# Fitting a nanobody to RL22 from Enterocytozoonidae

This site on RL22 posed a mixed chemical problem: lysines and aspartates lay beside loops offering both hydrophobic side chains and exposed backbone. A binder had to cover the greasy parts without leaving buried polar groups unpaired.

Target sequence: MTAEIRKFVVDFAEQKKDGIVASDDLISYLQAVMKVRNSKIFAAKELQFKDNTTSVEIECKENAVVKKNMKQYVRRFLRYKSLANYIKVMGDGSNKISLNYINPVEEDAEE

Starting nanobody: QVQLQESGGGLVQAGGSLKLSCTASGLTDSIYLLGWFRQIARKKREFVASIDWSDGSTNYLDSVKGRFIISRDDAKNTLYLQMNSLKPEDTAVYYCAALLRGSSSVYFGKSGYWGQGTQVTVSS

Co-folded model of the target and the binder:
């Protein structure tokens, strides 16, 4: 078995609809932070971002970024945006990462 | 704690342009996000564009991306929405809204401060 392309999905559909998180902003942040962390091991040529509006897909070589690292980058993004007290980063055992409001259930969004 | 006043609405032909303004007063040092929402007749208010007041990053509704440009003048606490290539479906009341740092939520509908709205009408 050879090394494959690893995909992560960061899903923020609710935050996009609410005008709190934008895919462009997340992609720009991740590109900047991951380039700064780009050493001899982590070649920038193998990072690809796909903008799905309510989610972002990140493709990389299998060992370039692990899920733990990707979650940490997304948490740094939330801290940079001053959202860390309102939004948490959730994984589900797959390569999917979701943004969830910390206190969502009593919102009046569903009228 | 924050008061918002919109201006710049009006009647314009399809393909035309308008520039909306929103001036903030009061406890403006606490503003985290400023944004534009619109209410099309018989529909719920929908997000149009926002700007992070600290780093200037922007967020747009997909259907207006490339046509509308949000910007700010920090010295005047004024938010702008340059609306280009206007279509009849852009006809709505446009509202300015603000979220303050330290609010209990980051949801505009619950924790936001709102202006009175300005009518934009796009004729065919």
């Amino acid at each position: 078995m050879t090394a494959e392309i690893r995909k992560f999905v960061v899903d923020f559909a609710e935050q996009k609809k609410d005008g709190i998180v934008a895919s462009d902003d997340l992609i720009s942040y991740l590109q900047a932070v991951m380039k700064v962390r780009n050493s001899k091991i982590f070649a920038a040529k193998e990072l690809q971002f796909k903008d799905n509006t309510t989610s972002v897909e990140i493709e990389c070589k299998e060992n370039a970024v692990v899920k733990k690292n990707m979650k940490q980058y997304v948490r740094r993004f939330l801290r940079y945006k001053s959202l860390a007290n309102y939004i948490k980063v959730m994984g589900d055992g797959s390569n999917k990462i979701s943004l969830n409001y910390i206190n969502p259930v009593e919102e009046d969004a569903e009228e | 704690q924050v008061q918002l006043q919109e201006s710049g609405g009006g009647l314009v032909q399809a393909g035309g342009s308008l520039k909306l303004s929103c001036t903030a007063s009061g406890l403006t040092d606490s503003i985290y996000l400023l944004g534009w929402f619109r209410q099309i007749a018989r529909k719920k208010r929908e997000f149009v564009a926002s700007i992070d007041w600290s780093d200037g990053s922007t967020n747009y509704l997909d259907s207006v991306k490339g046509r509308f440009i949000i910007s700010r003048d920090d010295a005047k606490n004024t938010l702008y929405l340059q609306m280009n290539s206007l279509k009849p479906e852009d006809t709505a009341v446009y509202y300015c809204a603000a979220l303050l740092r330290g609010s209990s939520s980051v949801y505009f509908g619950k924790s936001g401060y709102w202006g009175q709205g300005t009518q934009v009408t796009v004729s065919s």

All structures and binding outcomes here were computed, and none was measured. Numbering is sequential along each chain rather than by an antibody scheme. Each mutant was made from the best design so far and compared with it.

## D55N, S105M and F108L

In the nanobody's CDR2, Asp55 formed a salt bridge with target Lys81. In CDR3, Ser105 grazed target Tyr86 and Phe108 rested against target Ile20. Together, D55N, S105M and F108L weakened predicted binding. No reliable pose emerged, perhaps because a charge pair and an aromatic contact were removed at once.

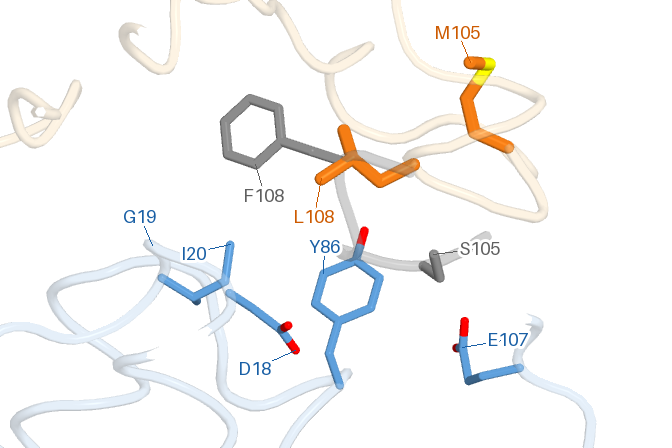
S105M and F108L overlaid on the earlier pose, with old side chains gray, new ones orange and target residues, including Ile20 and Tyr86, blue. Here and below, any dashes link polar atoms that lie close in one sampled model; a bond that most other predictions lack is treated as absent in the text.

## S57Y and S105P

CDR2 Ser57 hydrogen-bonded to target Asp25 and Lys81, while binder Ser105 lay at the interface's edge. The prediction for S57Y with S105P was a setback. The complex could not be modelled confidently; tyrosine may have crowded a polar spot, or proline may have distorted CDR3.

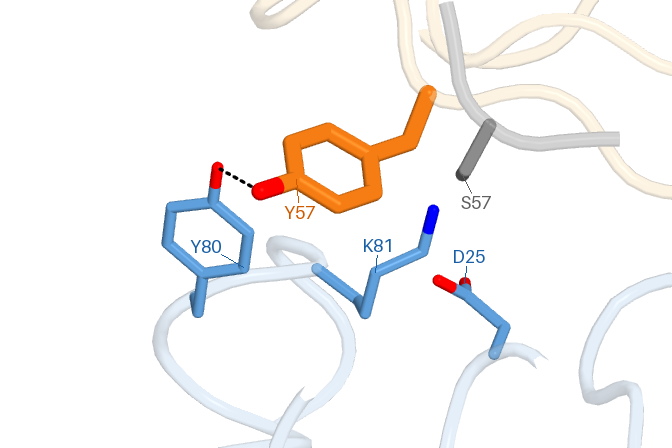
S57Y beside target Asp25, Tyr80 and Lys81.

## S57D

This swap put a carboxylate in place of the hydroxyl linking target Asp25 and Lys81. With S57D applied, binding was expected to weaken. The pose was uncertain, but repulsion from Asp25 plausibly outweighed any attraction to Lys81.

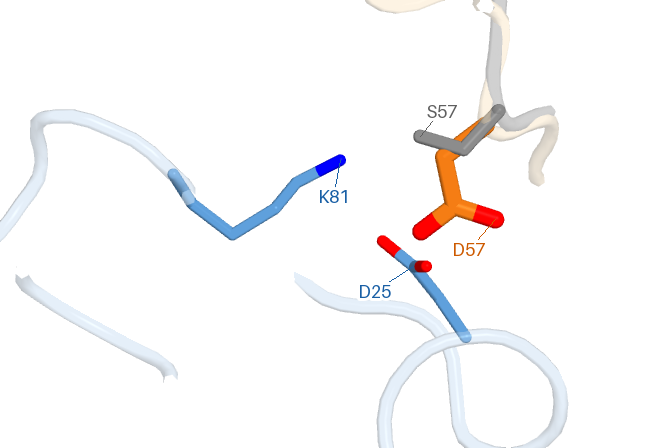
S57D overlaid on the earlier pose, near target Asp25 and Lys81.

## Y32F, N59W and Y107E

CDR1 Tyr32 hydrogen-bonded to the backbone of target Lys81, and CDR2 Asn59 to target Lys16 and the Val21 backbone. CDR3 Tyr107 lay against target Asp18. Relative to the starting design, Y32F, N59W and Y107E weakened the modelled association. With no dependable pose, lost hydrogen bonds and an acid beside Asp18 were both possible causes.

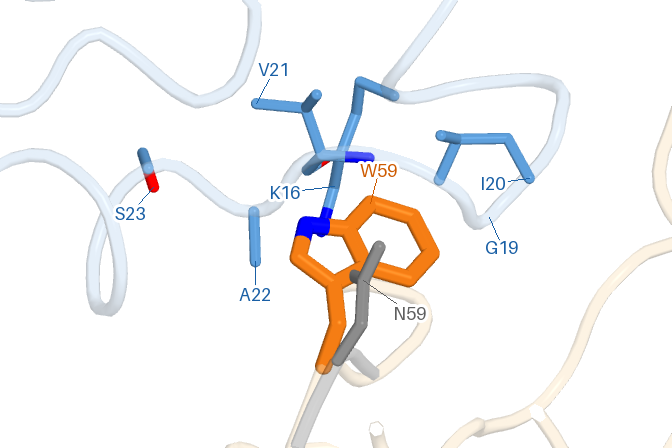
N59W overlaid on the earlier pose, near target Lys16, Val21 and Ala22.

## G102A

CDR3 Gly102 only brushed target Tyr86. Adding a methyl group through G102A reduced predicted binding and left the pose unresolved. So faint a contact did not explain this, though the loop may have needed glycine's flexibility.

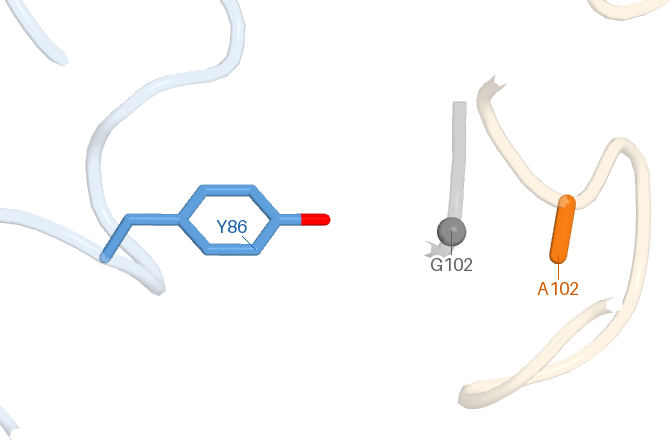
G102A overlaid on the earlier pose, near target Tyr86.

## N59S and Y107N

These swaps shortened binder Asn59, which reached target Lys16 and Val21, and removed the binder ring lying on target Asp18. The computed result was a step backward, without a trustworthy pose. Serine may have been too short to make both hydrogen bonds, although its effect was not isolated.

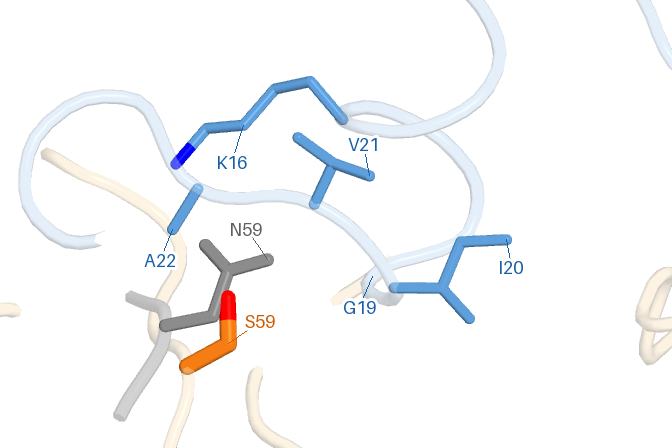
N59S beside target Lys16, Gly19, Val21 and Ala22.

## N59Q

Besides hydrogen-bonding, binder Asn59 fitted against target Gly19 and Ala22. When N59Q moved its amide one carbon outward, binding was predicted to weaken. No firm pose was found, suggesting that the amide's exact reach mattered.

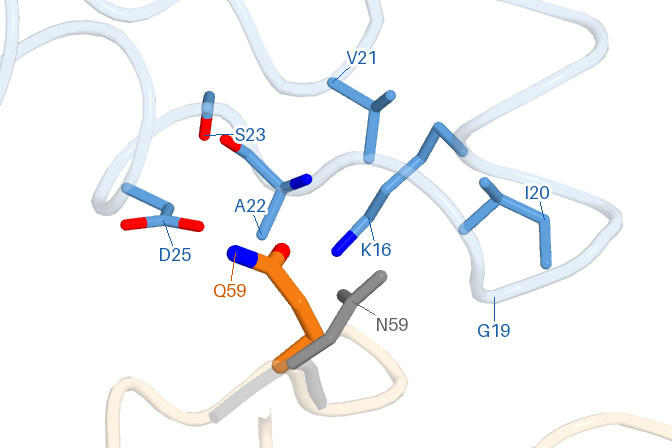
N59Q overlaid on the earlier pose, near target Lys16, Gly19, Val21 and Ala22.

## Y107R

Binder Tyr107 met target Asp18 with a neutral ring. Compared with the starting design, Y107R strengthened the predicted association. Arg107 formed salt bridges with target Glu14 and Asp18 and leaned on target Tyr101, so a long cation apparently suited this acidic patch. The swap was carried forward.

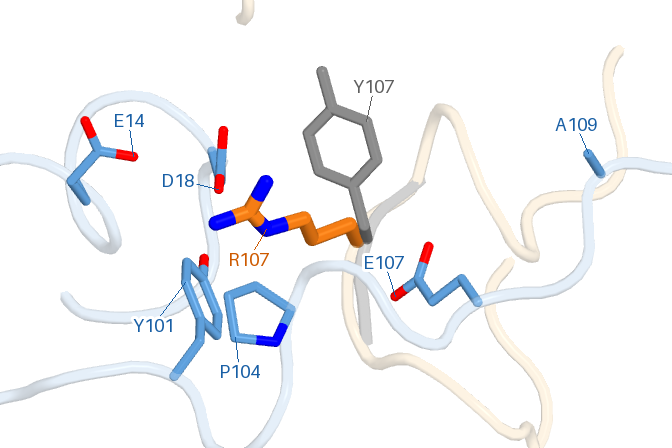
Y107R beside target Glu14, Asp18 and Tyr101.

## S50K, N59F and F108E

CDR2 Ser50 and Asn59 hydrogen-bonded to the target backbone at Gly19 and Val21, and binder Phe108 covered target Ile20. S50K, N59F and F108E greatly weakened predicted binding. The mutant had no reliable pose, probably because large side chains displaced small polar ones while a charge faced a hydrophobic residue.

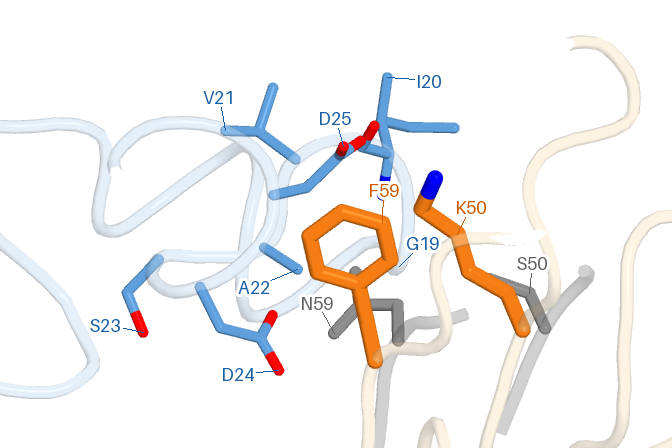
N59F and S50K overlaid on the earlier pose, along target Gly19 to Asp25.

## Y32H

Binder Tyr32 bonded to the backbone of target Lys81 and touched target Leu83. Y32H came out as a large predicted setback. The smaller ring may have fallen short of those partners in this design, but the pose was too uncertain to tell.

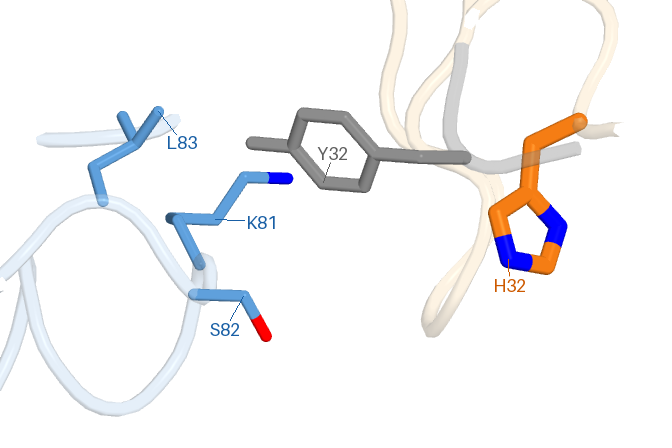
Y32H overlaid on the earlier pose, near target Lys81, Ser82 and Leu83.

## K110T

CDR3 Lys110 had no lasting contact with the target. With K110T in place, binding was expected to weaken sharply. No convincing pose remained, and the contacts offered no explanation.

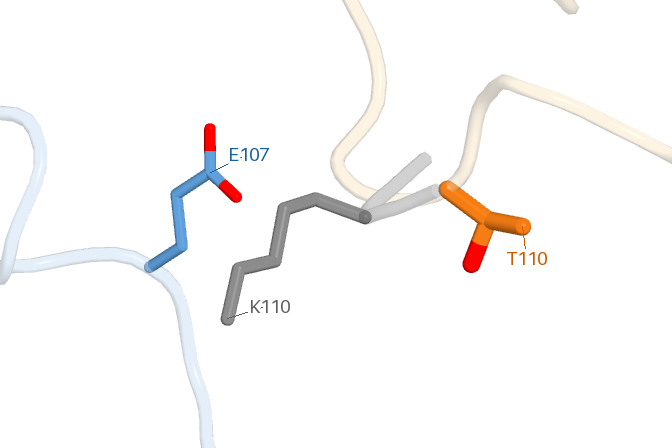
K110T overlaid on the earlier pose, near target Glu107.

## D55V, S105Y and K110G

Binder Asp55 paired with target Lys81 and hydrogen-bonded to Tyr80, despite the target's nearby Asp25. Binder Ser105 and Lys110 made little or no contact. D55V, S105Y and K110G amounted to a major computed setback, with no settled pose. Valine's inability to keep those polar bonds may have contributed.

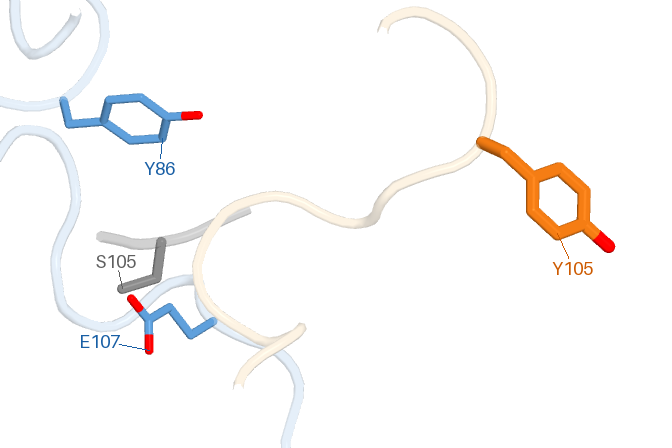
S105Y overlaid on the earlier pose, near target Tyr86 and Glu107.

## Y32H, D52Y and K110E

Target Lys81 was held by binder Tyr32 at its backbone and by CDR2 Asp52 through a salt bridge; binder Lys110 had no steady partner. When Y32H, D52Y and K110E were applied, predicted binding strengthened greatly, and all three were kept.

Tyr52 lay against target Lys81 and hydrogen-bonded to the backbone of target Ile20. His32 retained the Lys81 backbone bond and touched target Ser82. Binder Glu110 found no partner, and Arg107 lost its bridge to target Asp18. Tyrosine's mix of packing and hydrogen bonding was a plausible contributor, but no mutant isolated it. Since Y32H alone had fared badly, its effect may have depended on its companions.

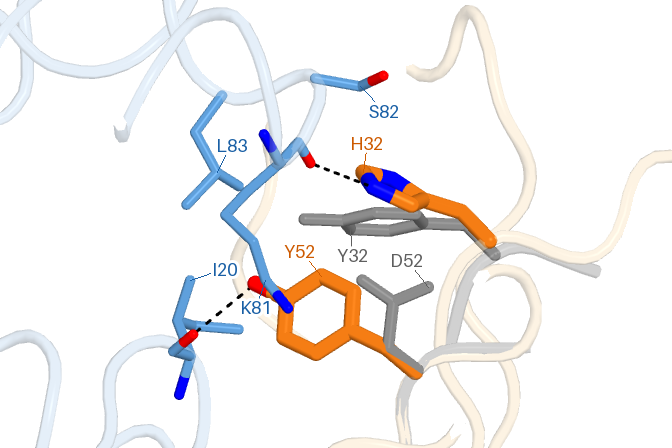
Y32H and D52Y beside target Ile20, Lys81, Ser82 and Leu83.

## G102T, S103V and S105L

In CDR3, the Ser103 backbone hydrogen-bonded to target Tyr86, which Gly102 and Ser105 skimmed. Against the best design so far, G102T, S103V and S105L weakened the modelled association. That bond disappeared and binder Val106 left target Leu83, although Arg107 regained target Asp18. The added bulk probably shifted the loop.

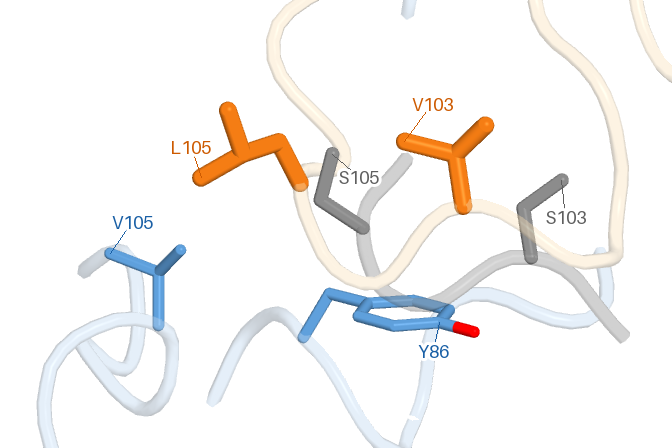
S103V and S105L beside target Tyr86 and Val105.

## H32Y, Y52D and R107Y

Binder His32 and Tyr52 bonded to target backbone, and Arg107 rested on target Tyr101. Reverting them through H32Y, Y52D and R107Y severely weakened predicted binding and left no dependable pose. Only K110E remained of the retained swaps, so it seemed unable to sustain the gain alone.

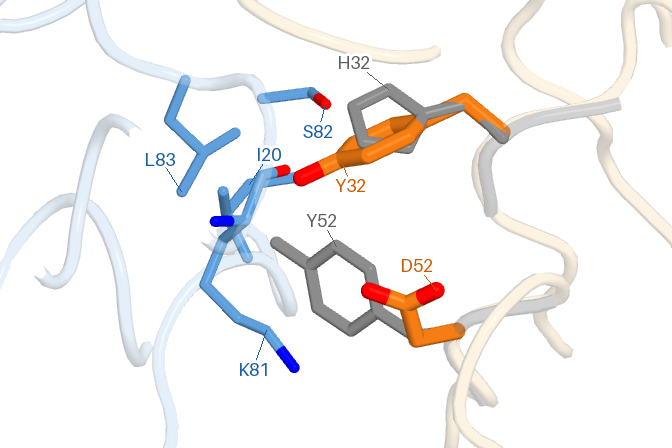
H32Y and Y52D overlaid on the earlier pose, near target Ile20, Lys81 and Leu83.

## D29S

CDR1 Asp29 made no persistent target contact. D29S was predicted to be roughly neutral and was not retained. Serine made none either, consistent with a position outside the interface.

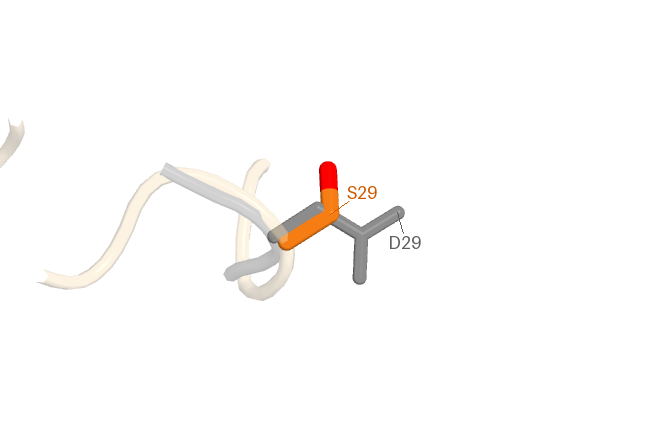
D29S, with no target residue close enough to draw.

## D55N and N59G

Binder Asp55 paired with target Lys81 near the like-charged Asp25, while binder Asn59 engaged target Lys16, Gly19, Val21 and Ala22. With D55N and N59G, binding was expected to weaken. Gly59 merely grazed target Ala22, and binder Phe108 came off target Ile20. Asn55 bonded to target Tyr80, and binder Asp62 and Arg107 gained salt bridges to target Lys16 and Asp18, respectively, but these apparently could not compensate.

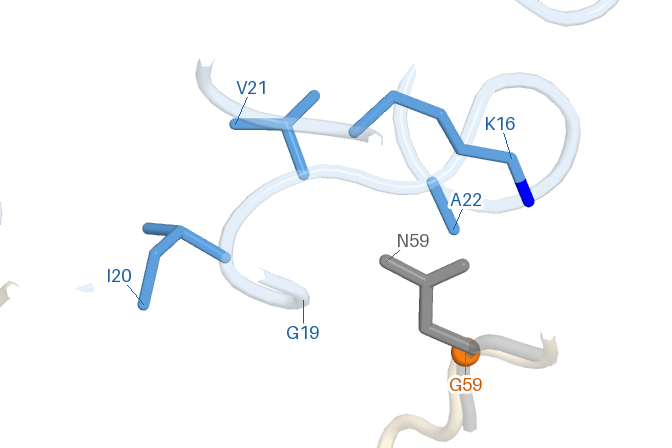
N59G beside target Lys16, Gly19, Val21 and Ala22.

## W53P and S103A

CDR2 Trp53 had no stable target contact, and binder Ser103 held target Tyr86 through its backbone. Relative to the best design so far, W53P and S103A strengthened the predicted association, and both were kept. Ala103 preserved the backbone bond, and binder Asp55 gained a hydrogen bond to target Tyr80. Proline may have steadied CDR2, though neither swap was tested alone.

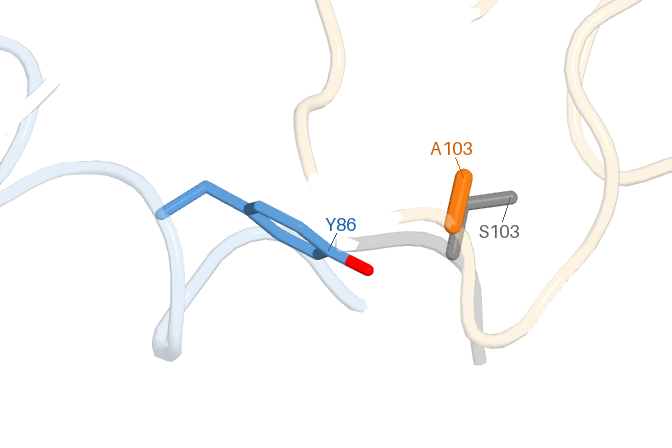
S103A beside target Tyr86.

## Y52I, S57W and T58I

In CDR2, Tyr52 bonded to the backbone of target Ile20, Ser57 linked target Asp25 and Lys81, and Thr58 brushed target Ala22 and Asp24. Y52I, S57W and T58I greatly reduced predicted binding. No reliable pose emerged, plausibly because hydrophobic side chains had replaced hydroxyl-bearing ones on a polar surface.

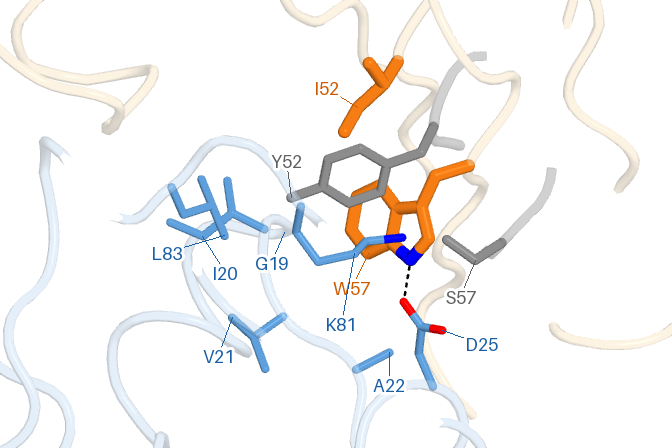
S57W and Y52I beside target Ile20, Asp25 and Lys81.

## The final design: Y32H, D52Y, W53P, S103A, Y107R and K110E

The best design overall carried these six swaps. It had a confidently modelled interface and was predicted to bind far better than the starting nanobody.

Final sequence: QVQLQESGGGLVQAGGSLKLSCTASGLTDSIHLLGWFRQIARKKREFVASIYPSDGSTNYLDSVKGRFIISRDDAKNTLYLQMNSLKPEDTAVYYCAALLRGASSVRFGESGYWGQGTQVTVSS

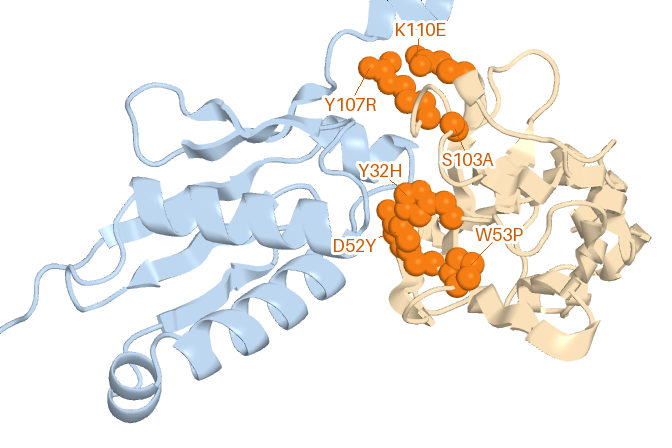
The final complex, with the target pale blue, the binder pale orange and side chains that differ from the start as orange spheres.

## What this target wants from a binder

The predictions favored hydrogen bonds to the target's exposed backbone: binder Ser50, Tyr52 and Asn59 along target Gly19 to Val21, and binder His32 at target Lys81. They also favored small polar residues around the Lys81 side chain, supplied by binder Asp55 and Ser57. His32 was favored only alongside Tyr52 and Glu110.

Hydrophobic cover came from binder Leu33 and Phe108 on target Ile20, framework Phe47 on target Asp18 and Gly19, and binder Val106 on target Leu83, Tyr86 and Tyr101. Arginine was preferred at binder position 107, though it ended up resting on target Tyr101 without its earlier salt bridges. Small residues at binder positions 102, 103 and 105 appeared to keep the CDR3 backbone within reach of target Tyr86.

The predictions disfavored every mutant that replaced binder Asp55, Ser57, Asn59, Gly102, Ser105 or Phe108, although only Ser57, Asn59 and Gly102 were changed singly. The clearest things to avoid were an acid at position 57, a longer amide at 59 and added bulk at 102, along with Y32H or K110T made alone.